Antibody variants against a cytoplasmic protein from Pseudomonadota

The target is a cytoplasmic protein from Pseudomonadota bacteria, or possibly one domain of it: MKPEDLHRLVTMQMPYGKYKGRLLADLPGNYLNWFAREGFPPGEIGRLLALMQELDHNGLKPLLDPLRVPGQR

The binding site is largely helical, with a few loop residues. The binder is an antibody Fv that starts as: VH: QVQLVQSGAEVKKPGSSVKVSCKASGYTFTSYAIHWVRQAPGQGLEWMGIILTLTRFTYYNQRFKGRVTITADESTSTAYMELSSLRSEDTAVYYCARTGEYEPVLLYWGQGTLVTVSS VL: DIVMTQTPLSLSVTPGQPASISCRSSQSLVNAKGDTLLHWYLQKPGQSPQLLIYKVSNRASGVPDRFSGSGSGTDFTLKISRVEAEDVGVYYCMQSRLLPYTFGQGTKLEIK

Co-folded model of the target and the binder:
């Protein structure tokens, strides 16, 4: 995992599913846990979802706060 | 019954490296981050770094200027901290600690490993 | 880095009397979610540190109710309503709002 992956969590949107369009960093914990139980998707989206789930489960979501882009909507 | 058991005390010469192990039990190793904290004799606590054990994401305290490397081995449920280019001021007790669920706290601690750096 | 400053650095208390320890941070410890990421640890003689209080005022499992935490933003206090012999050790505040996590210098509590 690379430091730039943290920036992707606060810039990349979920490309499908119930929370399509929501930043990966803003996905609900229960949704991330569903992936952890059922398996993360292949490819980059799955890799970033796993990182996000791990940050969330370990109480490290605030690590992302300084990386958020001002005015991001 | 969460337990973190660390490797034994070490005596090292300046300029060498040390690698301390932290074997976890009583929980799913890849669900929780492992932190490393040190304490020089008679001094306070100093946070060294963290590893997310599933994705292996690491973050280090810049005070160590790349001398610290934290790794994890899922197959043995063991985290490692390696400190290189040892100096006498690196003499300390080194602790591993597991994070809390959804809380950024150091909830369970290993017993500590004394590393002594002397000429 | 967020600097954590504890006062006093040493405390001698008669058993049964109250104790109070202050911790000040160089920056706000409130995150975007509204949580205040200030925690207290106790290190008893010869032991590893143990979590006492998390997020200002929440007691960790098994911690007696004579321990309480308060504060906001940058100023925090740990109180022990009636000090007992088992409370001897060094108390540390810690912030986990930003990496690196940082600790106060510690407050050594002794019994008179």
């Amino acid at each position: 995992m690379k430091p730039e992956d943290l920036h992707r969590l606060v810039t990349m949107q979920m490309p499908y599913g119930k929370y399509k369009g929501r930043l990966l960093a803003d996905l609900p914990g229960n949704y991330l846990n569903w992936f952890a139980r059922e398996g993360f998707p292949p490819g980059e989206i799955g890799r970033l979802l796993a990182l996000m789930q791990e940050l969330d489960h370990n109480g490290l979501k605030p690590l992302l706060d300084p990386l958020r882009v001002p005015g991001q909507r | 019954q969460v337990q973190l058991v660390q490797s034994g005390a070490e005596v090292k010469k300046p300029g060498s490296s040390v690698k301390v192990s932290c074997k976890a039990s009583g929980y799913t190793f890849t669900s929780y981050a492992i932190h490393w904290v040190r304490q020089a004799p008679g001094q306070g606590l100093e946070w060294m770094g963290i590893i997310l054990t599933l994705t292996r994401f690491t973050y280090y305290n810049q005070r160590f200027k790349g001398r610290v490397t934290i790794t994890a081995d899922e197959s043995t449920s063991t985290a490692y901290m390696e400190l290189s280019s040892l100096r006498s001021e690196d003499t300390a007790v080194y602790y591993c600690a597991r994070t809390g669920e959804y809380e950024p706290v150091l909830l369970y601690w290993g017993q500590g490993t004394l590393v002594t750096v002397s000429s | 880095d967020i600097v954590m400053t504890q006062t006093p650095l040493s405390l001698s208390v008669t058993p049964g009397q109250p104790a109070s320890i202050s911790c000040r941070s160089s920056q706000s410890l409130v995150n975007a979610k509204g949580d205040t990421l200030l925690h207290w640890y106790l290190q008893k003689p010869g032991q590893s540190p143990q979590l006492l209080i998390y997020k200002v005022s929440n007691r960790a499992s098994g911690v007696p109710d004579r321990f309480s935490g308060s504060g906001s933003g940058t100023d925090f206090t740990l109180k022990i309503s009636r000090v007992e012999a088992e409370d001897v050790g060094v108390y540390y505040c810690m912030q986990s709002r930003l990496l690196p996590y940082t600790f106060g210098q510690g407050t050594k509590l002794e019994i008179k």

Numbering is sequential along each chain. Binder residues are marked VH or VL, and unmarked residues belong to the target. Most of the site lies between Ala50 and Pro66, mixing leucines with polar residues such as Glu54, His57 and Asp65. All structures and outcomes here are computed predictions that no measurement has checked. Each variant is made from the best design so far, the incumbent, and compared with it.

Q: What happens with VH Phe57→Met in CDR-H2 and VL Ala32→Ser in CDR-L1?

A: The modelled interaction gets stronger, and this variant becomes the incumbent. Methionine covers the same hydrophobic patch as phenylalanine: Met1, Leu6 and Leu51. Serine hydrogen-bonds to Asp65, where alanine has no steady contact, while VH Ala33 stops resting against Asn58. The new bond may explain the gain, but neither mutation is tested alone here.

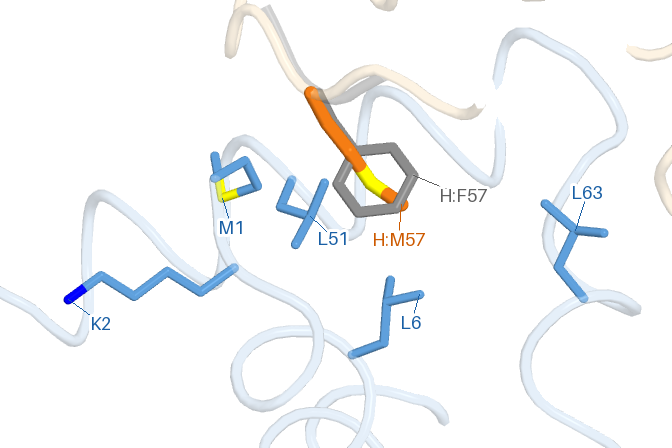
VH Phe57→Met, with the old side chain gray, the new one orange, and target residues including Met1, Leu6 and Leu51 blue. Only one of the repeated predictions is pictured each time, with dashes for its possible hydrogen bonds; the text goes by what most predictions agree on, which may be fewer bonds.

Q: How does VL Asn31→Ala in CDR-L1 fare?

A: It strengthens the modelled interaction and is carried forward. Alanine keeps the contact with Pro62, VL Ser32 adds a backbone hydrogen bond to Asp65, and VL Leu37 settles against Pro62, although VH Leu52 loses Leu55. The smaller side chain probably lets the loop sit closer.

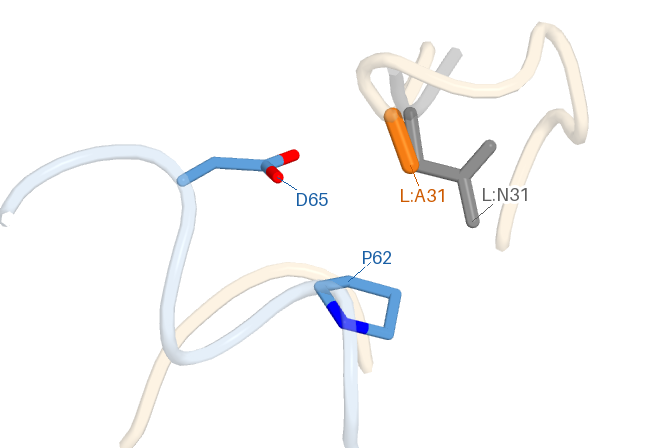
VL Asn31→Ala beside Pro62 and Asp65.

Q: What does VH Tyr102→Gly in CDR-H3 do?

A: The modelled interaction gets much weaker, so the incumbent stays. Glycine retains the backbone-to-backbone hydrogen bond with His57, but gives up tyrosine's bond to Asn33 and its packing against Asp56 and His57. VH Glu101 also loses His57, and VH Ser31 loses a backbone bond to Asn58, suggesting that the ring helps organize its surroundings.

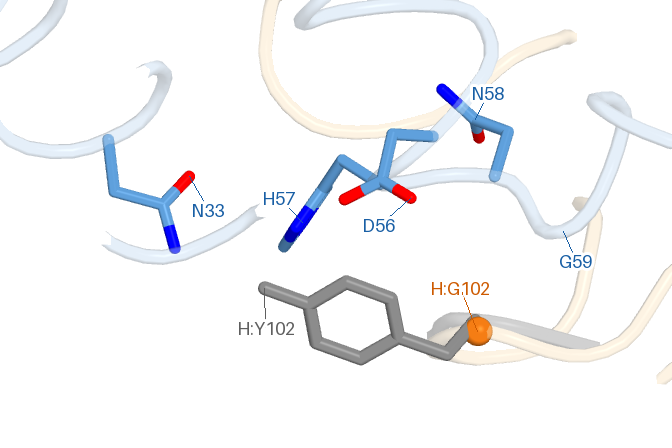
VH Tyr102→Gly near Asn33, Asp56 and His57.

Q: What about VH Tyr102→Trp together with VL Leu99→Pro in CDR-L3?

A: The pair weakens the modelled interaction and is dropped. Tryptophan preserves tyrosine's packing and backbone bond, and proline meets Leu63 as leucine does. However, the hydrogen bond to Asn33 disappears, as does that from VH Glu101 to His57. New contacts from VH Ile50 to Leu60 and VH Leu52 to Leu55 apparently fail to compensate. Either mutation could be responsible.

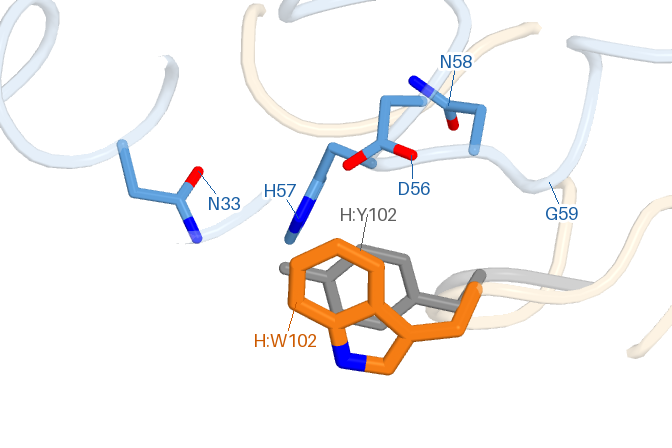
VH Tyr102→Trp near Asn33, Asp56 and His57.

Q: What is the effect of VL Leu37→Met in CDR-L1?

A: A weaker modelled interaction leaves the incumbent in place. Leucine sits against Pro62, whereas methionine only grazes it, and VH Thr55 loses Met1. The branched side chain seems to fit the proline ring better.

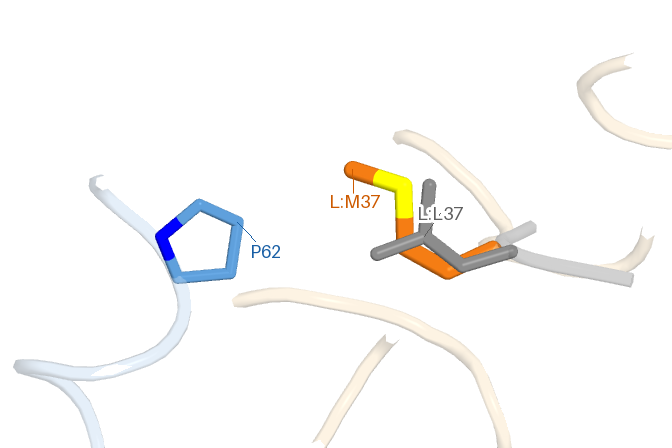
VL Leu37→Met beside Pro62.

Q: How does VH Tyr32→Glu in CDR-H1 fare alongside VL Ala31→Arg?

A: The modelled interaction becomes far weaker, and neither mutation is kept. In the incumbent, tyrosine lies against His57 and alanine against Pro62. The variant cannot be placed reliably on the target, so its contacts are unknown. Losing the ring or crowding Pro62 could each contribute.

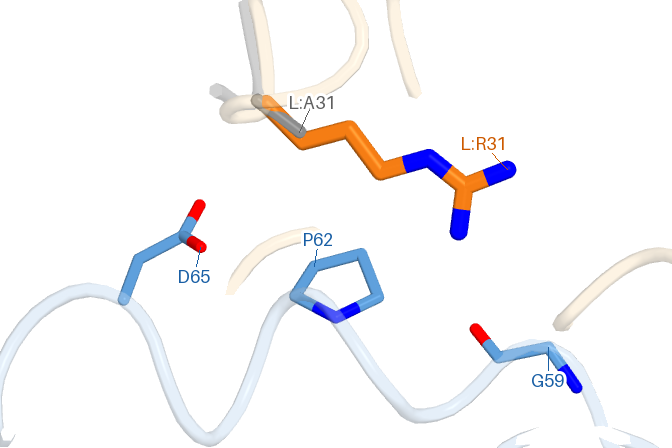
VL Ala31→Arg near Gly59, Pro62 and Asp65, with the variant overlaid on the incumbent's pose.

Q: What does VL Tyr101→Phe in CDR-L3 do?

A: It makes the modelled interaction stronger, giving a new incumbent. Tyrosine only brushes Leu60, and phenylalanine brushes Leu60 and Leu63. Removing a hydroxyl may suit these nonpolar neighbours, though such faint contacts do not establish the reason.

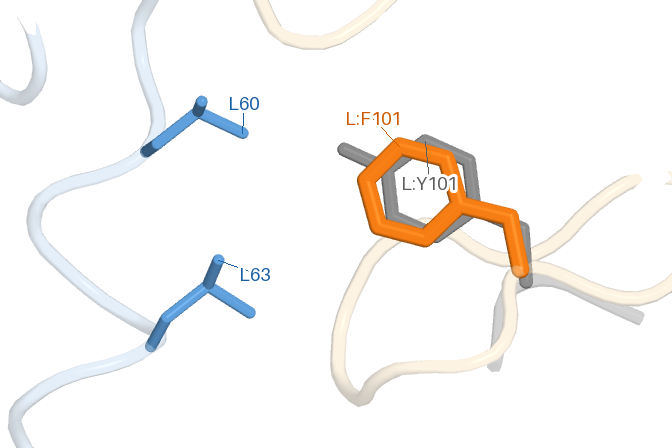
VL Tyr101→Phe beside Leu60 and Leu63.

Q: What follows from the reversal VH Met57→Phe?

A: The modelled interaction is about the same, and methionine stays. Both side chains cover Met1, Leu6 and Leu51, so this patch appears to accept either hydrophobic shape. That points toward VL Ser32 as the source of the first variant's gain, although the background has since changed.

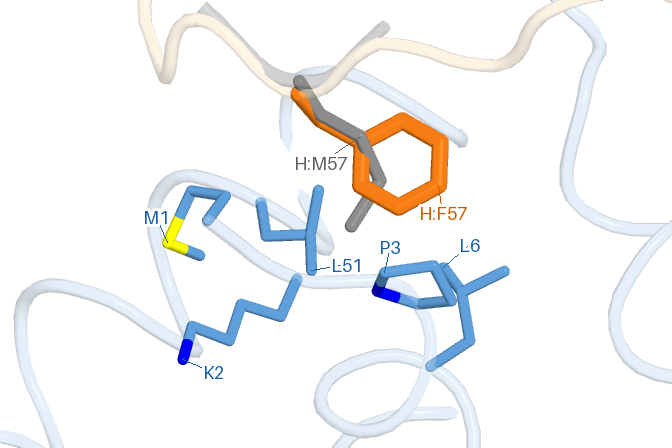
VH Met57→Phe near Met1, Leu6 and Leu51.

Q: What happens with VH Tyr102→Asn?

A: The modelled interaction weakens, so tyrosine remains. Asparagine keeps the backbone bond with His57 and adds a hydrogen bond to the backbone of Asp56, but loses the ring's packing and the bond to Asn33. VH Ser31 and VH Glu101 also lose their bonds to His57. A small polar group seems unable to replace all that tyrosine supplies.

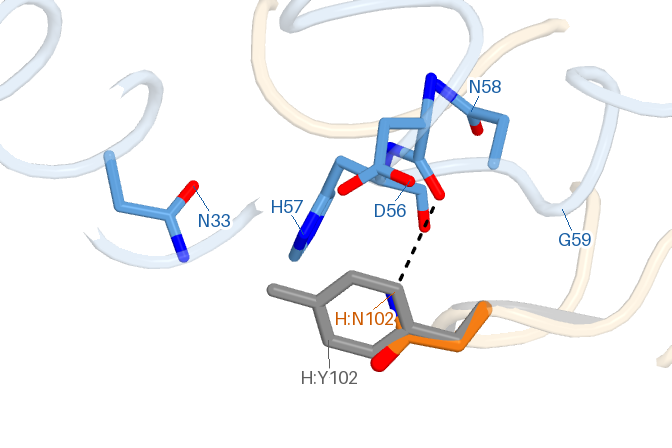
VH Tyr102→Asn near Asn33, Asp56 and His57.

Q: What about VH Leu52→Ile in CDR-H2 with VL Arg97→Tyr in CDR-L3?

A: Together they make the modelled interaction much weaker and are discarded. Arginine lies against Asp65, forms a salt bridge with it and hydrogen-bonds to the backbone of Pro62, while the uncharged tyrosine merely skims Leu63. Isoleucine still meets Glu54, but neighbouring VH Thr53 loses its backbone bond to that residue. Changes on both chains may contribute.

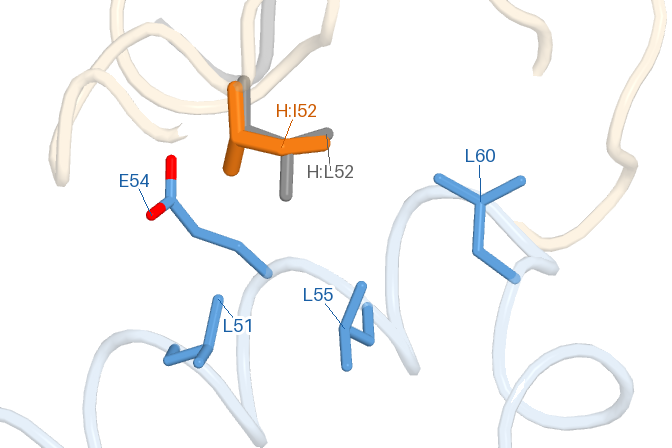
VH Leu52→Ile near Leu51, Glu54 and Leu55.

Q: How does VH Tyr32→Phe fare with VL Leu98→Asp in CDR-L3?

A: There is little change in the modelled interaction, and the incumbent stands. Phenylalanine rests on His57 as tyrosine does, suggesting that the hydroxyl is dispensable. Leucine grazes Leu63 and Pro66, and aspartate only Leu63. VH Leu54 gains contact with Phe40 without evident net benefit.

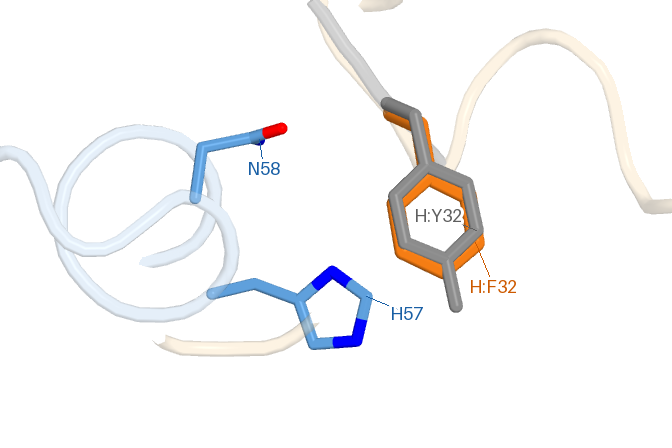
VH Tyr32→Phe beside His57 and Asn58.

Q: What is the effect of VH Ser31→Lys in CDR-H1?

A: The modelled interaction holds roughly steady, and serine is retained. The backbone hydrogen bond to His57 persists, joined by another to Asn58. Bonding through the backbone may explain why such different side chains serve similarly.

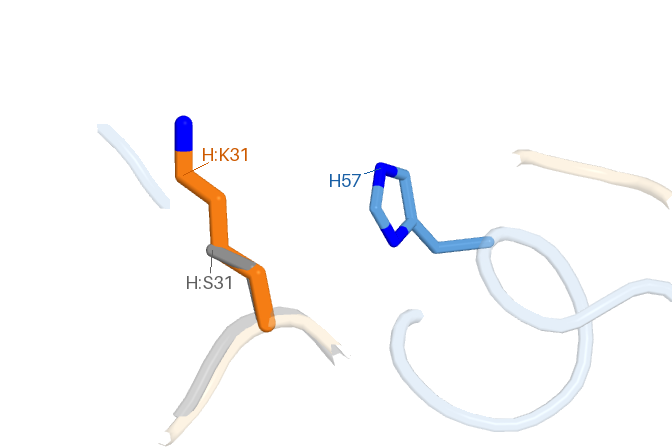
VH Ser31→Lys beside His57.

Q: What does VH Leu52→Gln do?

A: It greatly weakens the modelled interaction and is rejected. Leucine lies against Glu54, but the glutamine variant has no dependable predicted placement to compare. A polar amide may be poorly suited to a spot near the target's leucines.

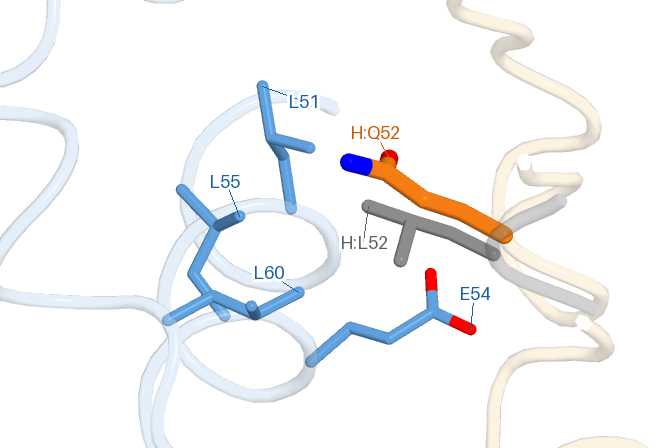
VH Leu52→Gln near Leu51, Glu54, Leu55 and Leu60, with the variant overlaid on the incumbent's pose.

Q: What happens with VH Glu101→Asp in CDR-H3 plus VL Arg97→Trp?

A: The modelled interaction gets weaker, so the incumbent remains. The shorter aspartate keeps the hydrogen bond to His57 but not the packing. Tryptophan lies against Pro62 and Asp65 without arginine's hydrogen bond or salt bridge. Losing the charge pair is a plausible cause, though it is not isolated.

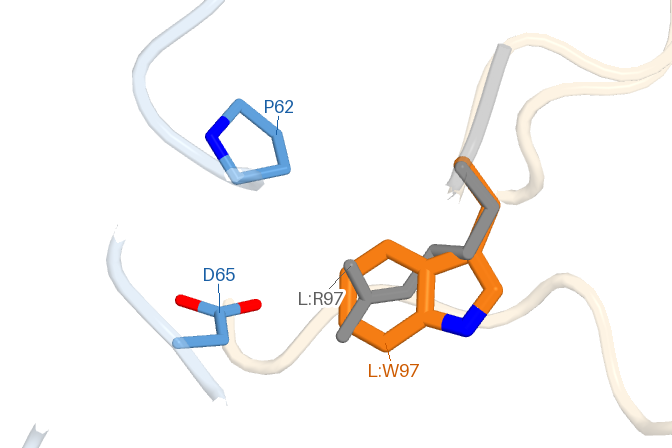
VL Arg97→Trp beside Pro62 and Asp65.

Q: What about VH Met57→Phe combined with VH Gly100→Ala in CDR-H3?

A: The modelled interaction is essentially unchanged, and neither is adopted. Phenylalanine reaches Lys2 and Pro3 as well as Met1, Leu6 and Leu51. Alanine, like glycine, hardly meets His57 and Asn58. A broader contact patch need not mean stronger predicted binding.

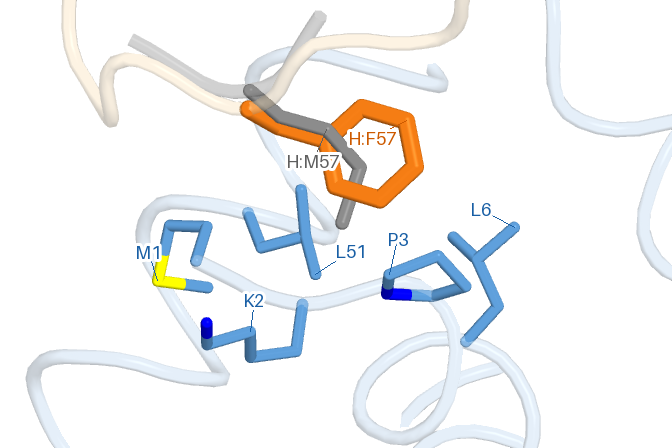
VH Met57→Phe near Met1, Lys2, Pro3, Leu6 and Leu51.

Q: How does VH Glu101→Asn fare?

A: It leaves the modelled interaction about level, and glutamate stays. Asparagine keeps the hydrogen bond to His57 while losing the packing, so neither that packing nor the charge seems essential. This makes VL Arg97→Trp the likelier cause of the loss in the variant that pairs it with VH Glu101→Asp.

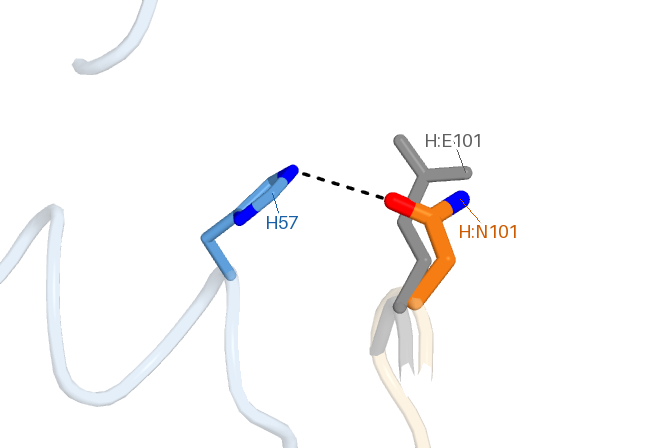
VH Glu101→Asn beside His57.

The best design overall carries VH Phe57→Met, VL Asn31→Ala, VL Ala32→Ser and VL Tyr101→Phe. Its modelled interaction is far stronger than the starting design's, and its interface is confidently predicted. Its sequence is: VH: QVQLVQSGAEVKKPGSSVKVSCKASGYTFTSYAIHWVRQAPGQGLEWMGIILTLTRMTYYNQRFKGRVTITADESTSTAYMELSSLRSEDTAVYYCARTGEYEPVLLYWGQGTLVTVSS VL: DIVMTQTPLSLSVTPGQPASISCRSSQSLVASKGDTLLHWYLQKPGQSPQLLIYKVSNRASGVPDRFSGSGSGTDFTLKISRVEAEDVGVYYCMQSRLLPFTFGQGTKLEIK

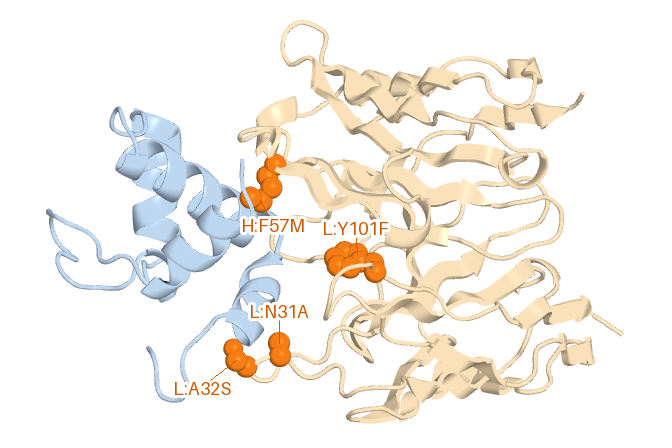
The final complex, with the target pale blue, the binder pale orange and side chains that differ from the start as orange spheres.

The predictions favor a binder that holds Glu54, His57 and Asn58 with VH, and Pro62, Leu63 and Asp65 with VL. On VH, they prefer tyrosine at position 102, for both ring and hydroxyl, and leucine at 52, beside the hydrogen bonds from VH residues 53 to 55 to Glu54. They allow methionine or phenylalanine at VH 57, tyrosine or phenylalanine at VH 32, serine or lysine at VH 31, and a hydrogen-bonding glutamate or asparagine at VH 101.

On VL, they favor a small alanine at 31, a branched leucine at 37 and a nonpolar phenylalanine at 101. Evidence from paired mutations also supports VL Ser32 and VL Arg97 as polar partners for Asp65. The predictions argue against shrinking VH Tyr102, putting glutamine at VH 52 or methionine at VL 37, and combining glutamate at VH 32 with arginine at VL 31. Less certainly, they disfavor trading VL Arg97 for an aromatic residue.